# Swaps in a minibinder against a DUF2493 domain-containing protein

The binder covers an exposed strand of its target, a DUF2493 domain-containing protein, along with the helices and loops beside it. This surface mixes charged side chains with aromatic and other nonpolar ones.

Target sequence: MRILICAGRHYADTKKSRQVLDAYHRLRPVQVLIHGGNQFLGSDIEEWAREIGIDVVRYPPNWQRHGKQAERQRNHFMLTDSHPDVVIALPGGDDTSELVCQARASGISVLTVEN

Starting binder, 64 residues: MRLARYEASAGRFILYYADGDPDDPEPPFQVEVERASDEPARRRLADGSEILIDPRRRRVEVIR

The predicted pose of the binder on its target:
Amino acid sequence: MRILICAGRHYADTKKSRQVLDAYHRLRPVQVLIHGGNQFLGSDIEEWAREIGIDVVRYPPNWQRHGKQAERQRNHFMLTDSHPDVVIALPGGDDTSELVCQARASGISVLTVEN
Amino acid sequence: MRLARYEASAGRFILYYADGDPDDPEPPFQVEVERASDEPARRRLADGSEILIDPRRRRVEVIR
């Protein structure tokens, strides 16, 4: 499975996020972790990926080029370029909701995680 | 979107993508890839081409 993880910028529940990732991996073995790279969780979920020996793919926003639109532009590119099998959405704000909306509109499965 | 340039090190790659001028010095998007394996991997791009990411050689090659 190719999984794309998104969360609120300041979402910090690393215990919950690892529980979700471990449960999903047991059910559907993961080969690739995809994320935006500008969330607080980013370093911990990458460490999880290294521990299980899978690839990591990061899509950082280009603030210099895109300014206020950087996250939206990155989200569109990330969804079209990364070919995720599923988006796993941890709690977040408008940016996370926008990514989930785009994923569903493109026919990509979304798993939302509640607190 | 096409690959404009890349940077490579031991198992880690930065891919720079451009959507217009292929010589654009400031490509609008980048992708950072960390390979768990040192075996080559293929990546299909939006323009229908493929690239080969080769950790042992520290190279990225356009296949098509």

Every structure and binding effect described here is computed, not measured.

The binder's third strand pairs with the target backbone at V56 and R58, while its second and fourth strands reach the target helix bearing F77 and D81. Each mutant is made from the running best, and its swaps are carried forward only if predicted binding improves.

## P28→A + A36→S + R43→L

Binder P28, in the third strand, rests against target R65, and loop residue A36 against target G53 and I54. Binder R43, in the fourth strand, hydrogen-bonds to target Y59 and forms a salt bridge with D81. The predicted binding verdict on these swaps: worsened.

S36 adds hydrogen bonds to target G53 and D55, but A28 leaves R65 and L43 finds no lasting partner. Leaving position 43 unengaged may be the cost, though the three effects cannot be separated.

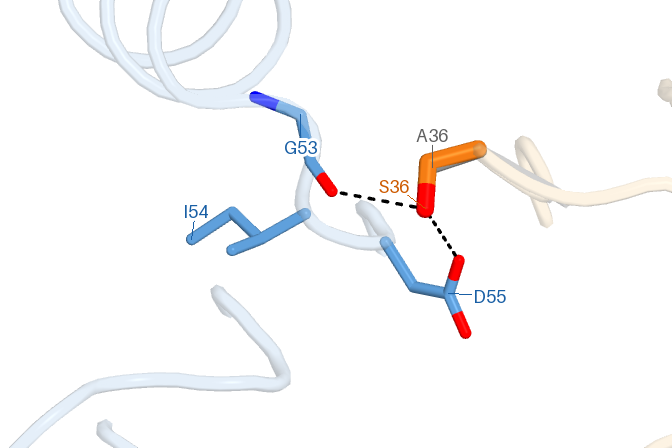
A36→S beside target G53, I54 and D55, with the old side chain gray, the new one orange and target residues blue. Here and below, any dashes link polar atoms that lie close in one sampled model; the discussion ignores those that don't recur across predictions.

## M1→F + D24→S + E26→D

All three sit in binder loops: M1 touches target F77, D24 pairs with target R65, and the E26 backbone hydrogen-bonds to that arginine. Grafting these swaps onto the running best loosens its predicted grip.

D26 keeps the backbone bond, but F1 leaves F77 and S24 only grazes R65. The lost packing and salt bridge are both plausible causes.

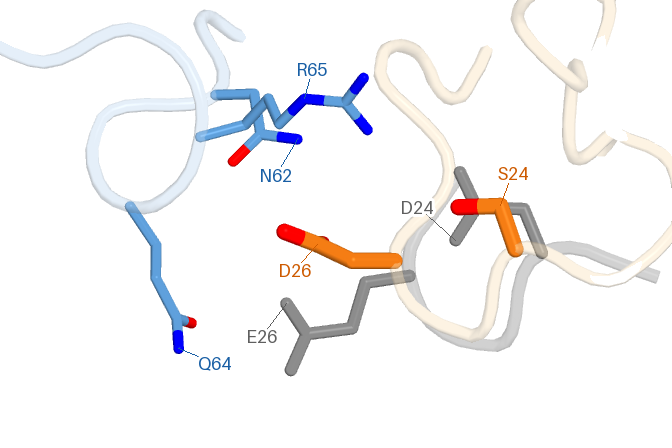
E26→D and D24→S near target N62, Q64 and R65.

## A36→L

Binder loop residue A36 lies against target G53 and I54, its backbone bonded to D55. Carrying leucine here, the design is predicted to be a weaker binder than the running best.

L36 keeps those contacts and reaches target R50, while binder E32 slips off target P60. The extra bulk may displace the paired strand.

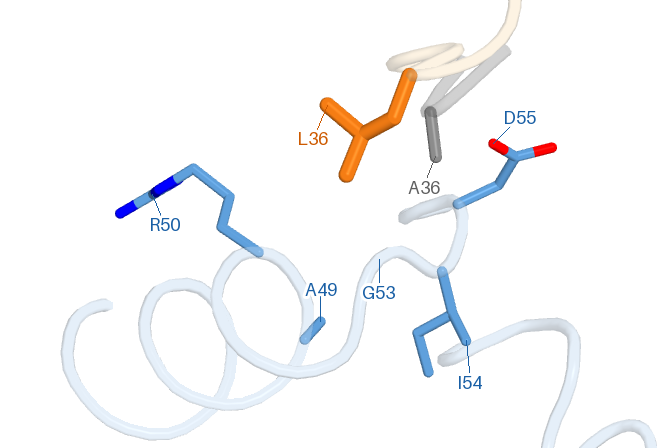
A36→L among target A49, R50, G53, I54 and D55.

## E34→W + R44→Y

Third-strand E34 forms a salt bridge with target R50 and a backbone bond with V56; fourth-strand R44 skims target H83. The computed verdict on the pair: binding holds about steady.

W34 retains the backbone bond and lies against target V56 and R58, while Y44 settles on H83. New packing may offset the lost charge pair.

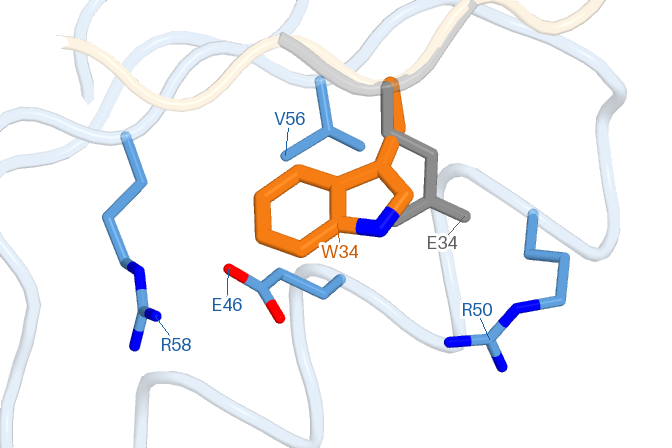
E34→W with target E46, R50, V56 and R58.

## E26→D + E32→F

The backbone of loop residue E26 bonds to target R65. Third-strand E32 lies on target R58 and P60, holding R58 by a salt bridge and a backbone bond. Adding both swaps improves the modelled grip, and this mutant becomes the running best.

F32 gives up the salt bridge but keeps the other contacts, D26 bonds as before, and binder R44 now engages target H83. An aromatic ring plausibly suits the proline and the arginine's flat face, although neither swap is tested alone.

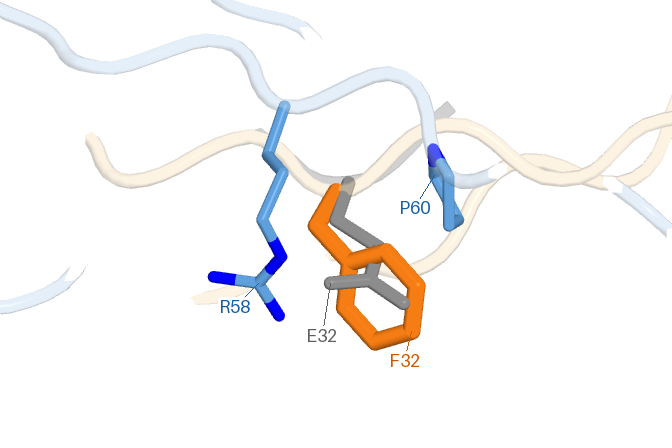
E32→F beside target R58 and P60.

## Y17→T + A46→S

Second-strand Y17 leans on target F77, and loop residue A46 brushes target T80 and D81. With these swaps, the binder is expected to be far weaker than the running best.

T17 has no stable contact, S46 remains peripheral, and binder M1 and R44 lose hold of target F77 and H83. Threonine is probably too short to replace the ring.

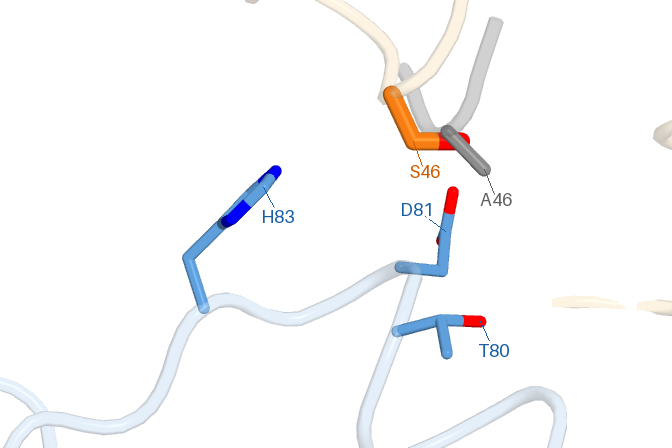
A46→S near target T80, D81 and H83.

## Q30→Y + E34→F

In the third strand, Q30 lightly contacts target R58, Y59 and P60, while E34 pairs with target R50 near the like-charged E46. The predicted verdict on binding: greatly worsened.

The mutant cannot be placed reliably on the target, so its contacts offer no explanation.

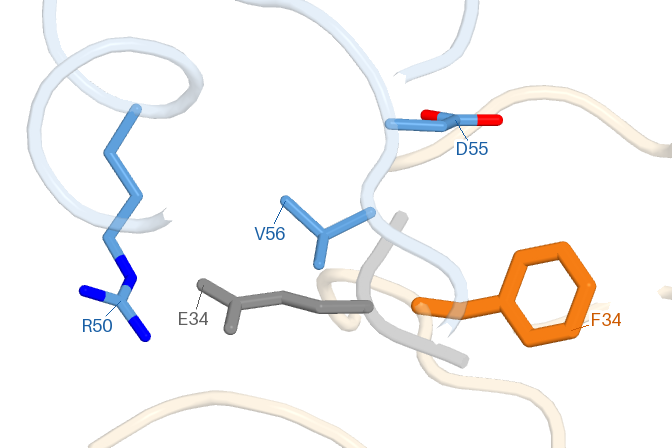
E34→F, with the mutant overlaid on the earlier design's pose, near target R50, D55 and V56.

## F29→N + R43→V

Third-strand F29 nestles among target H66, Q73 and F77; fourth-strand R43 bonds to target Y59 and D81. Grafting in the pair sharply loosens the computed grip.

N29 retains only F77, and V43 makes no lasting contact. Both shorter side chains probably leave target surface uncovered, in unknown shares of the loss.

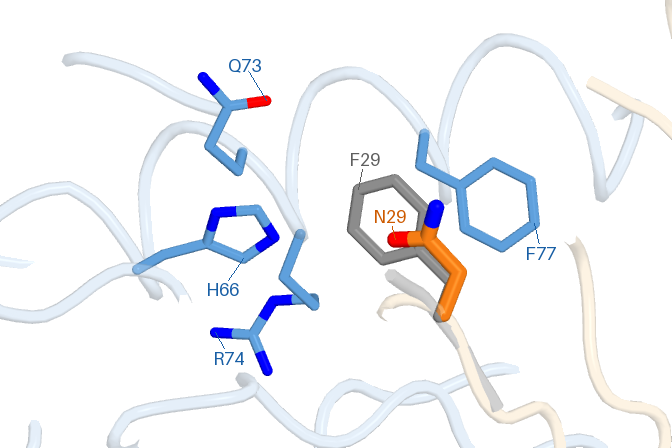
F29→N among target H66, Q73, R74 and F77.

## Y17→D + R43→K

Second-strand Y17 contacts target F77, and fourth-strand R43 links target Y59 and D81. Carrying both swaps, the binder is predicted to be much weaker than the running best.

D17 still meets F77, but K43 disengages, as do binder M1 and R44. A carboxylate is likely a poor neighbour for the target's ring, and positive charge alone apparently does not preserve arginine's bonds.

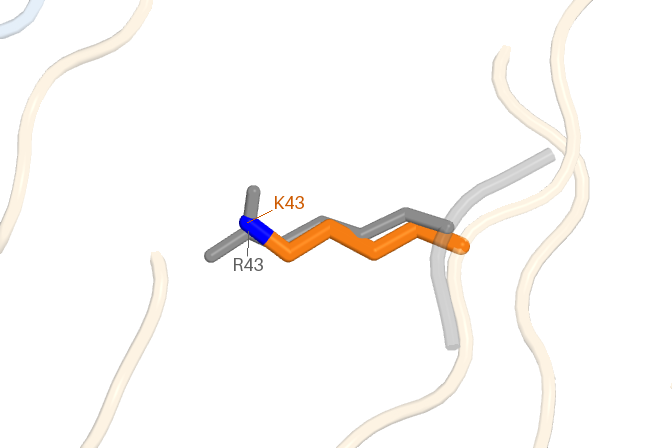
R43→K, with the old binder overlaid on the new pose and no target residue near enough to draw.

## R44→V

Fourth-strand R44 rests on target H83 and hydrogen-bonds to it through the backbone. The modelled binding verdict: improved, so V44 is carried forward.

Valine keeps both contacts, and binder Y17 gains packing and a hydrogen bond with target D81. The benefit may be indirect, since beta-branched valine favors strand geometry and could steady this part of the sheet.

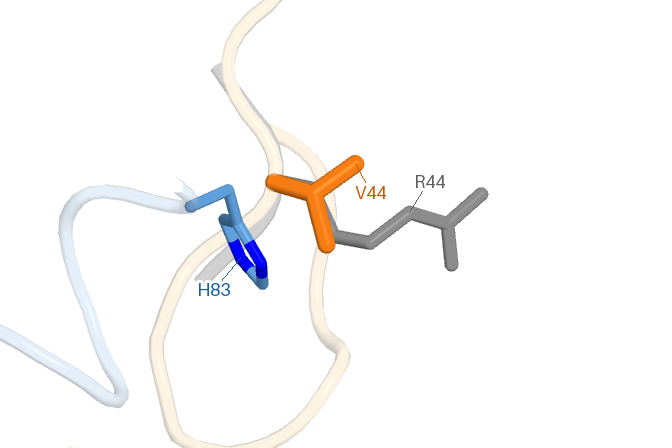
R44→V beside target H83.

## R43→Y

Fourth-strand R43 bonds to target Y59 and D81 but sits near the positive target R2. Placing tyrosine here leaves the predicted grip about unchanged, and the swap is not retained.

Y43 hydrogen-bonds to target D55 and lies on V57. The binder's L45 backbone gains a bond to target H83, while binder V31 leaves target F77. Gains and losses seem to balance.

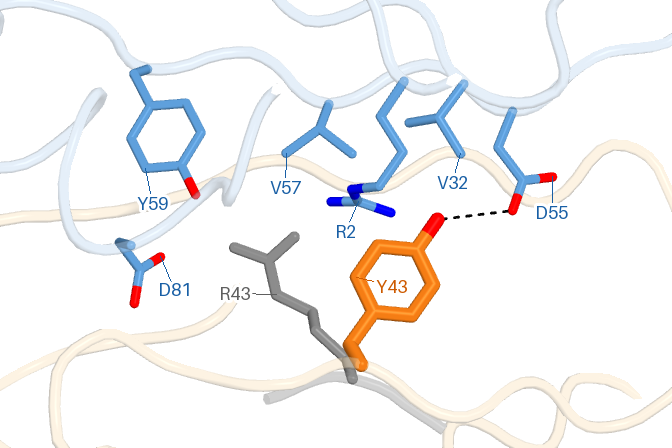
R43→Y with target R2, V32, D55, V57, Y59 and D81.

## E34→I + L45→F

Third-strand E34 pairs with target R50, and fourth-strand L45 just reaches target D81 and H83. Bearing these swaps, the binder is expected to be far weaker than the running best.

I34 holds target V56 but loses R50, and F45 only grazes D81. Binder M1 and Y17 both leave target F77. Because a mutant with W34 tolerates losing the salt bridge, the disturbance around F77 may matter more.

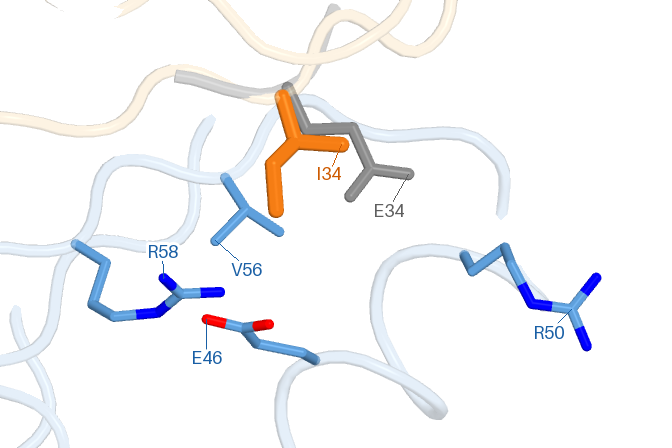
E34→I with target E46, R50, V56 and R58.

## I63→V

Binder I63, in the sixth strand, has no persistent contact with the target. The computed binding verdict: essentially steady.

V63 has none either, so trimming this side chain probably leaves the interface undisturbed.

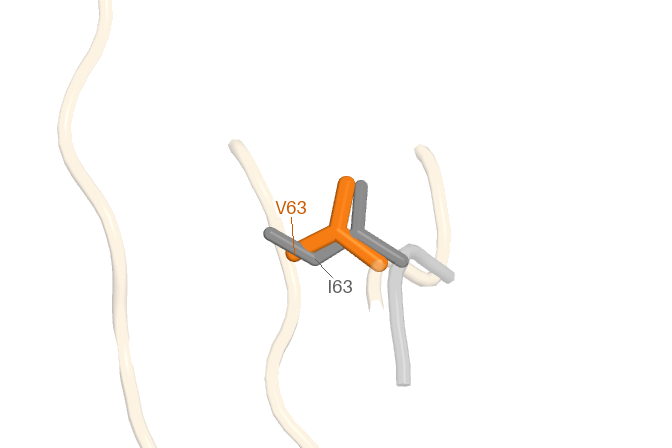
I63→V, with no target residue close enough to draw.

## R12→P + P28→G + F29→D

Second-strand R12 sits near the like-charged target R50. In the third strand, P28 touches target R65, and F29 touches target H66, Q73 and F77. Grafting all three onto the running best greatly loosens its predicted grip.

D29 hydrogen-bonds to H66 and keeps F77 but loses Q73, G28 leaves R65, and P12 has no partner. Removing the ring may hurt, and proline and glycine may also destabilize their strands.

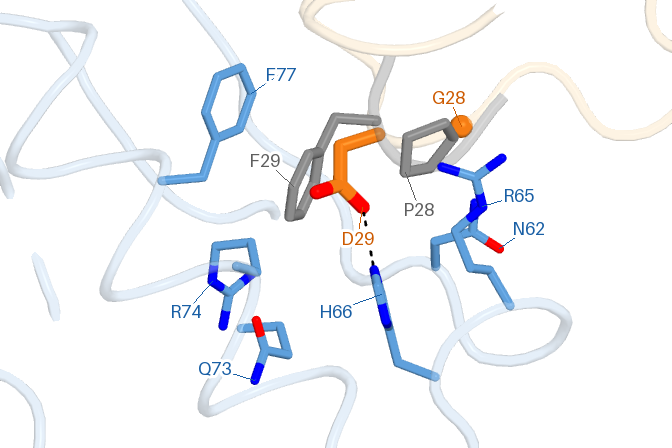
F29→D and P28→G near target N62, R65, H66, Q73, R74 and F77.

## F29→R

Third-strand F29 spans target H66, Q73 and F77. Carrying arginine instead, the binder is modelled as weaker than the running best.

R29 hydrogen-bonds to Q73 and keeps F77 but loses H66, while binder Y17 and P27 lose bonds to target D81 and N62. Together with the asparagine and aspartate mutants, this single swap suggests that polar groups do not replace aromatic packing here.

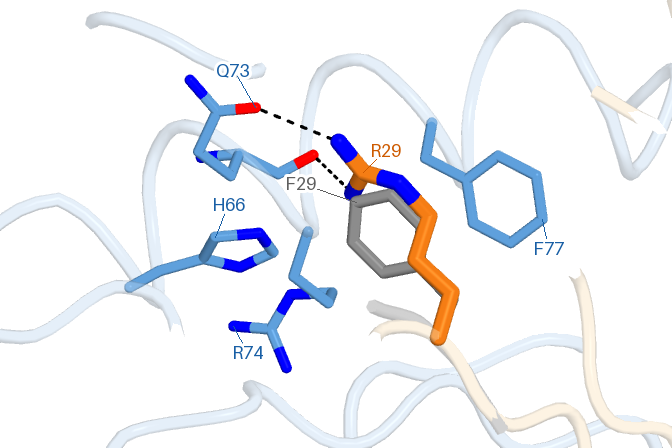
F29→R among target H66, Q73, R74 and F77.

## P28→A + R43→Y + A46→N

Third-strand P28 contacts target N62 and R65, and fourth-strand R43 bonds to target Y59 and D81. Loop residue A46 now lies against target F77, T80 and D81. The predicted verdict on binding: improved, and all three swaps join the running best.

A28 preserves proline's contacts, Y43 engages target D55 and V57, and N46 adds a side-chain hydrogen bond to target D81. Since Y43 alone is neutral, the gain seems to need at least one companion. Asparagine may give D81 a partner in place of the departed arginine.

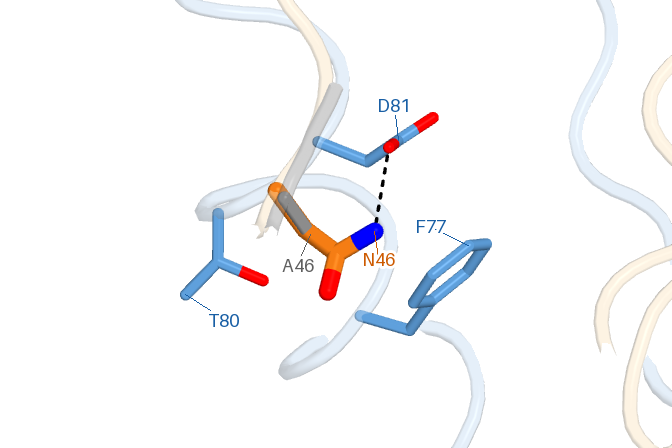
A46→N beside target F77, T80 and D81.

## A28→G + F32→E

In the third strand, A28 rests on target R65, and F32 on target R58 and P60. Introducing both swaps severely loosens the computed grip.

G28 loses R65, E32 regains the R58 salt bridge but leaves P60, and binder Y17 releases target D81. The charge pair apparently cannot repay the lost packing, and glycine's flexibility may add to the cost.

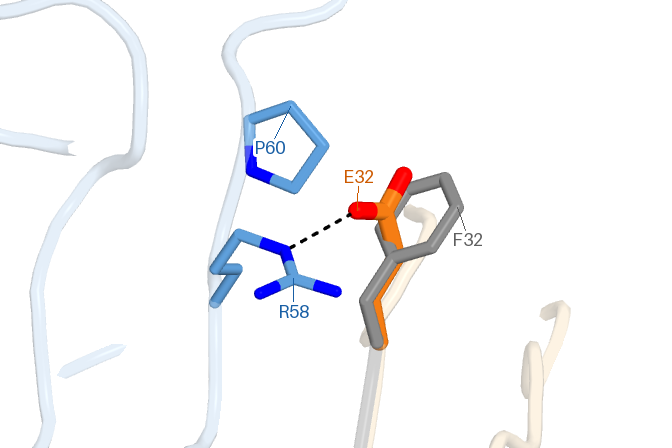
F32→E beside target R58 and P60.

## The final design and what the target favors

The best design carries E26→D + P28→A + E32→F + R43→Y + R44→V + A46→N. It is predicted to bind far better than the start, with a confidently modelled interface.

Final sequence: MRLARYEASAGRFILYYADGDPDDPDPAFQVFVERASDEPARYVLNDGSEILIDPRRRRVEVIR

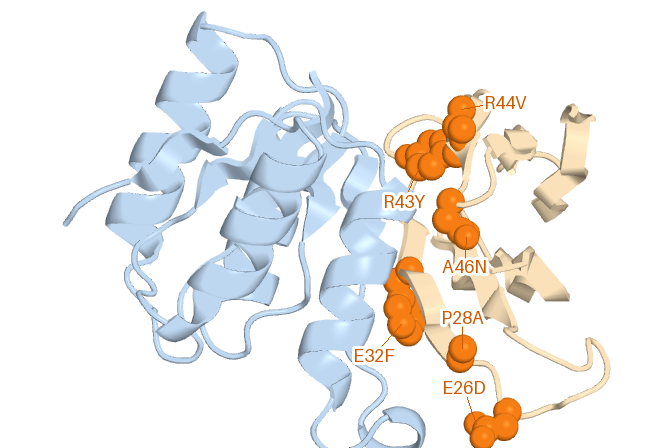
The final complex, with the target pale blue, the binder pale orange and side chains that differ from the start as orange spheres.

The predictions favor a binder strand paired with target V56 and R58 and supported by aromatic side chains: binder F29 against target H66, Q73 and F77, binder Y17 against target F77 and D81, and binder F32 over target R58 and P60. Of these, only F29 is tested by a single swap.

Around that core, they favor valine at binder position 44 beside target H83, and Y43 combined with A28 and a hydrogen-bonding N46 beside target D81. Alanine suits position 36. Acidic binder residues complement target R50 and R65, although the R50 salt bridge appears replaceable in one combination.

The predictions argue against polar replacements for F29 and a bulky leucine at 36. Less certainly, because the swaps come in groups, they also disfavor short polar residues at 17, glycine at 28, and side chains at 43 that find no partner on the target.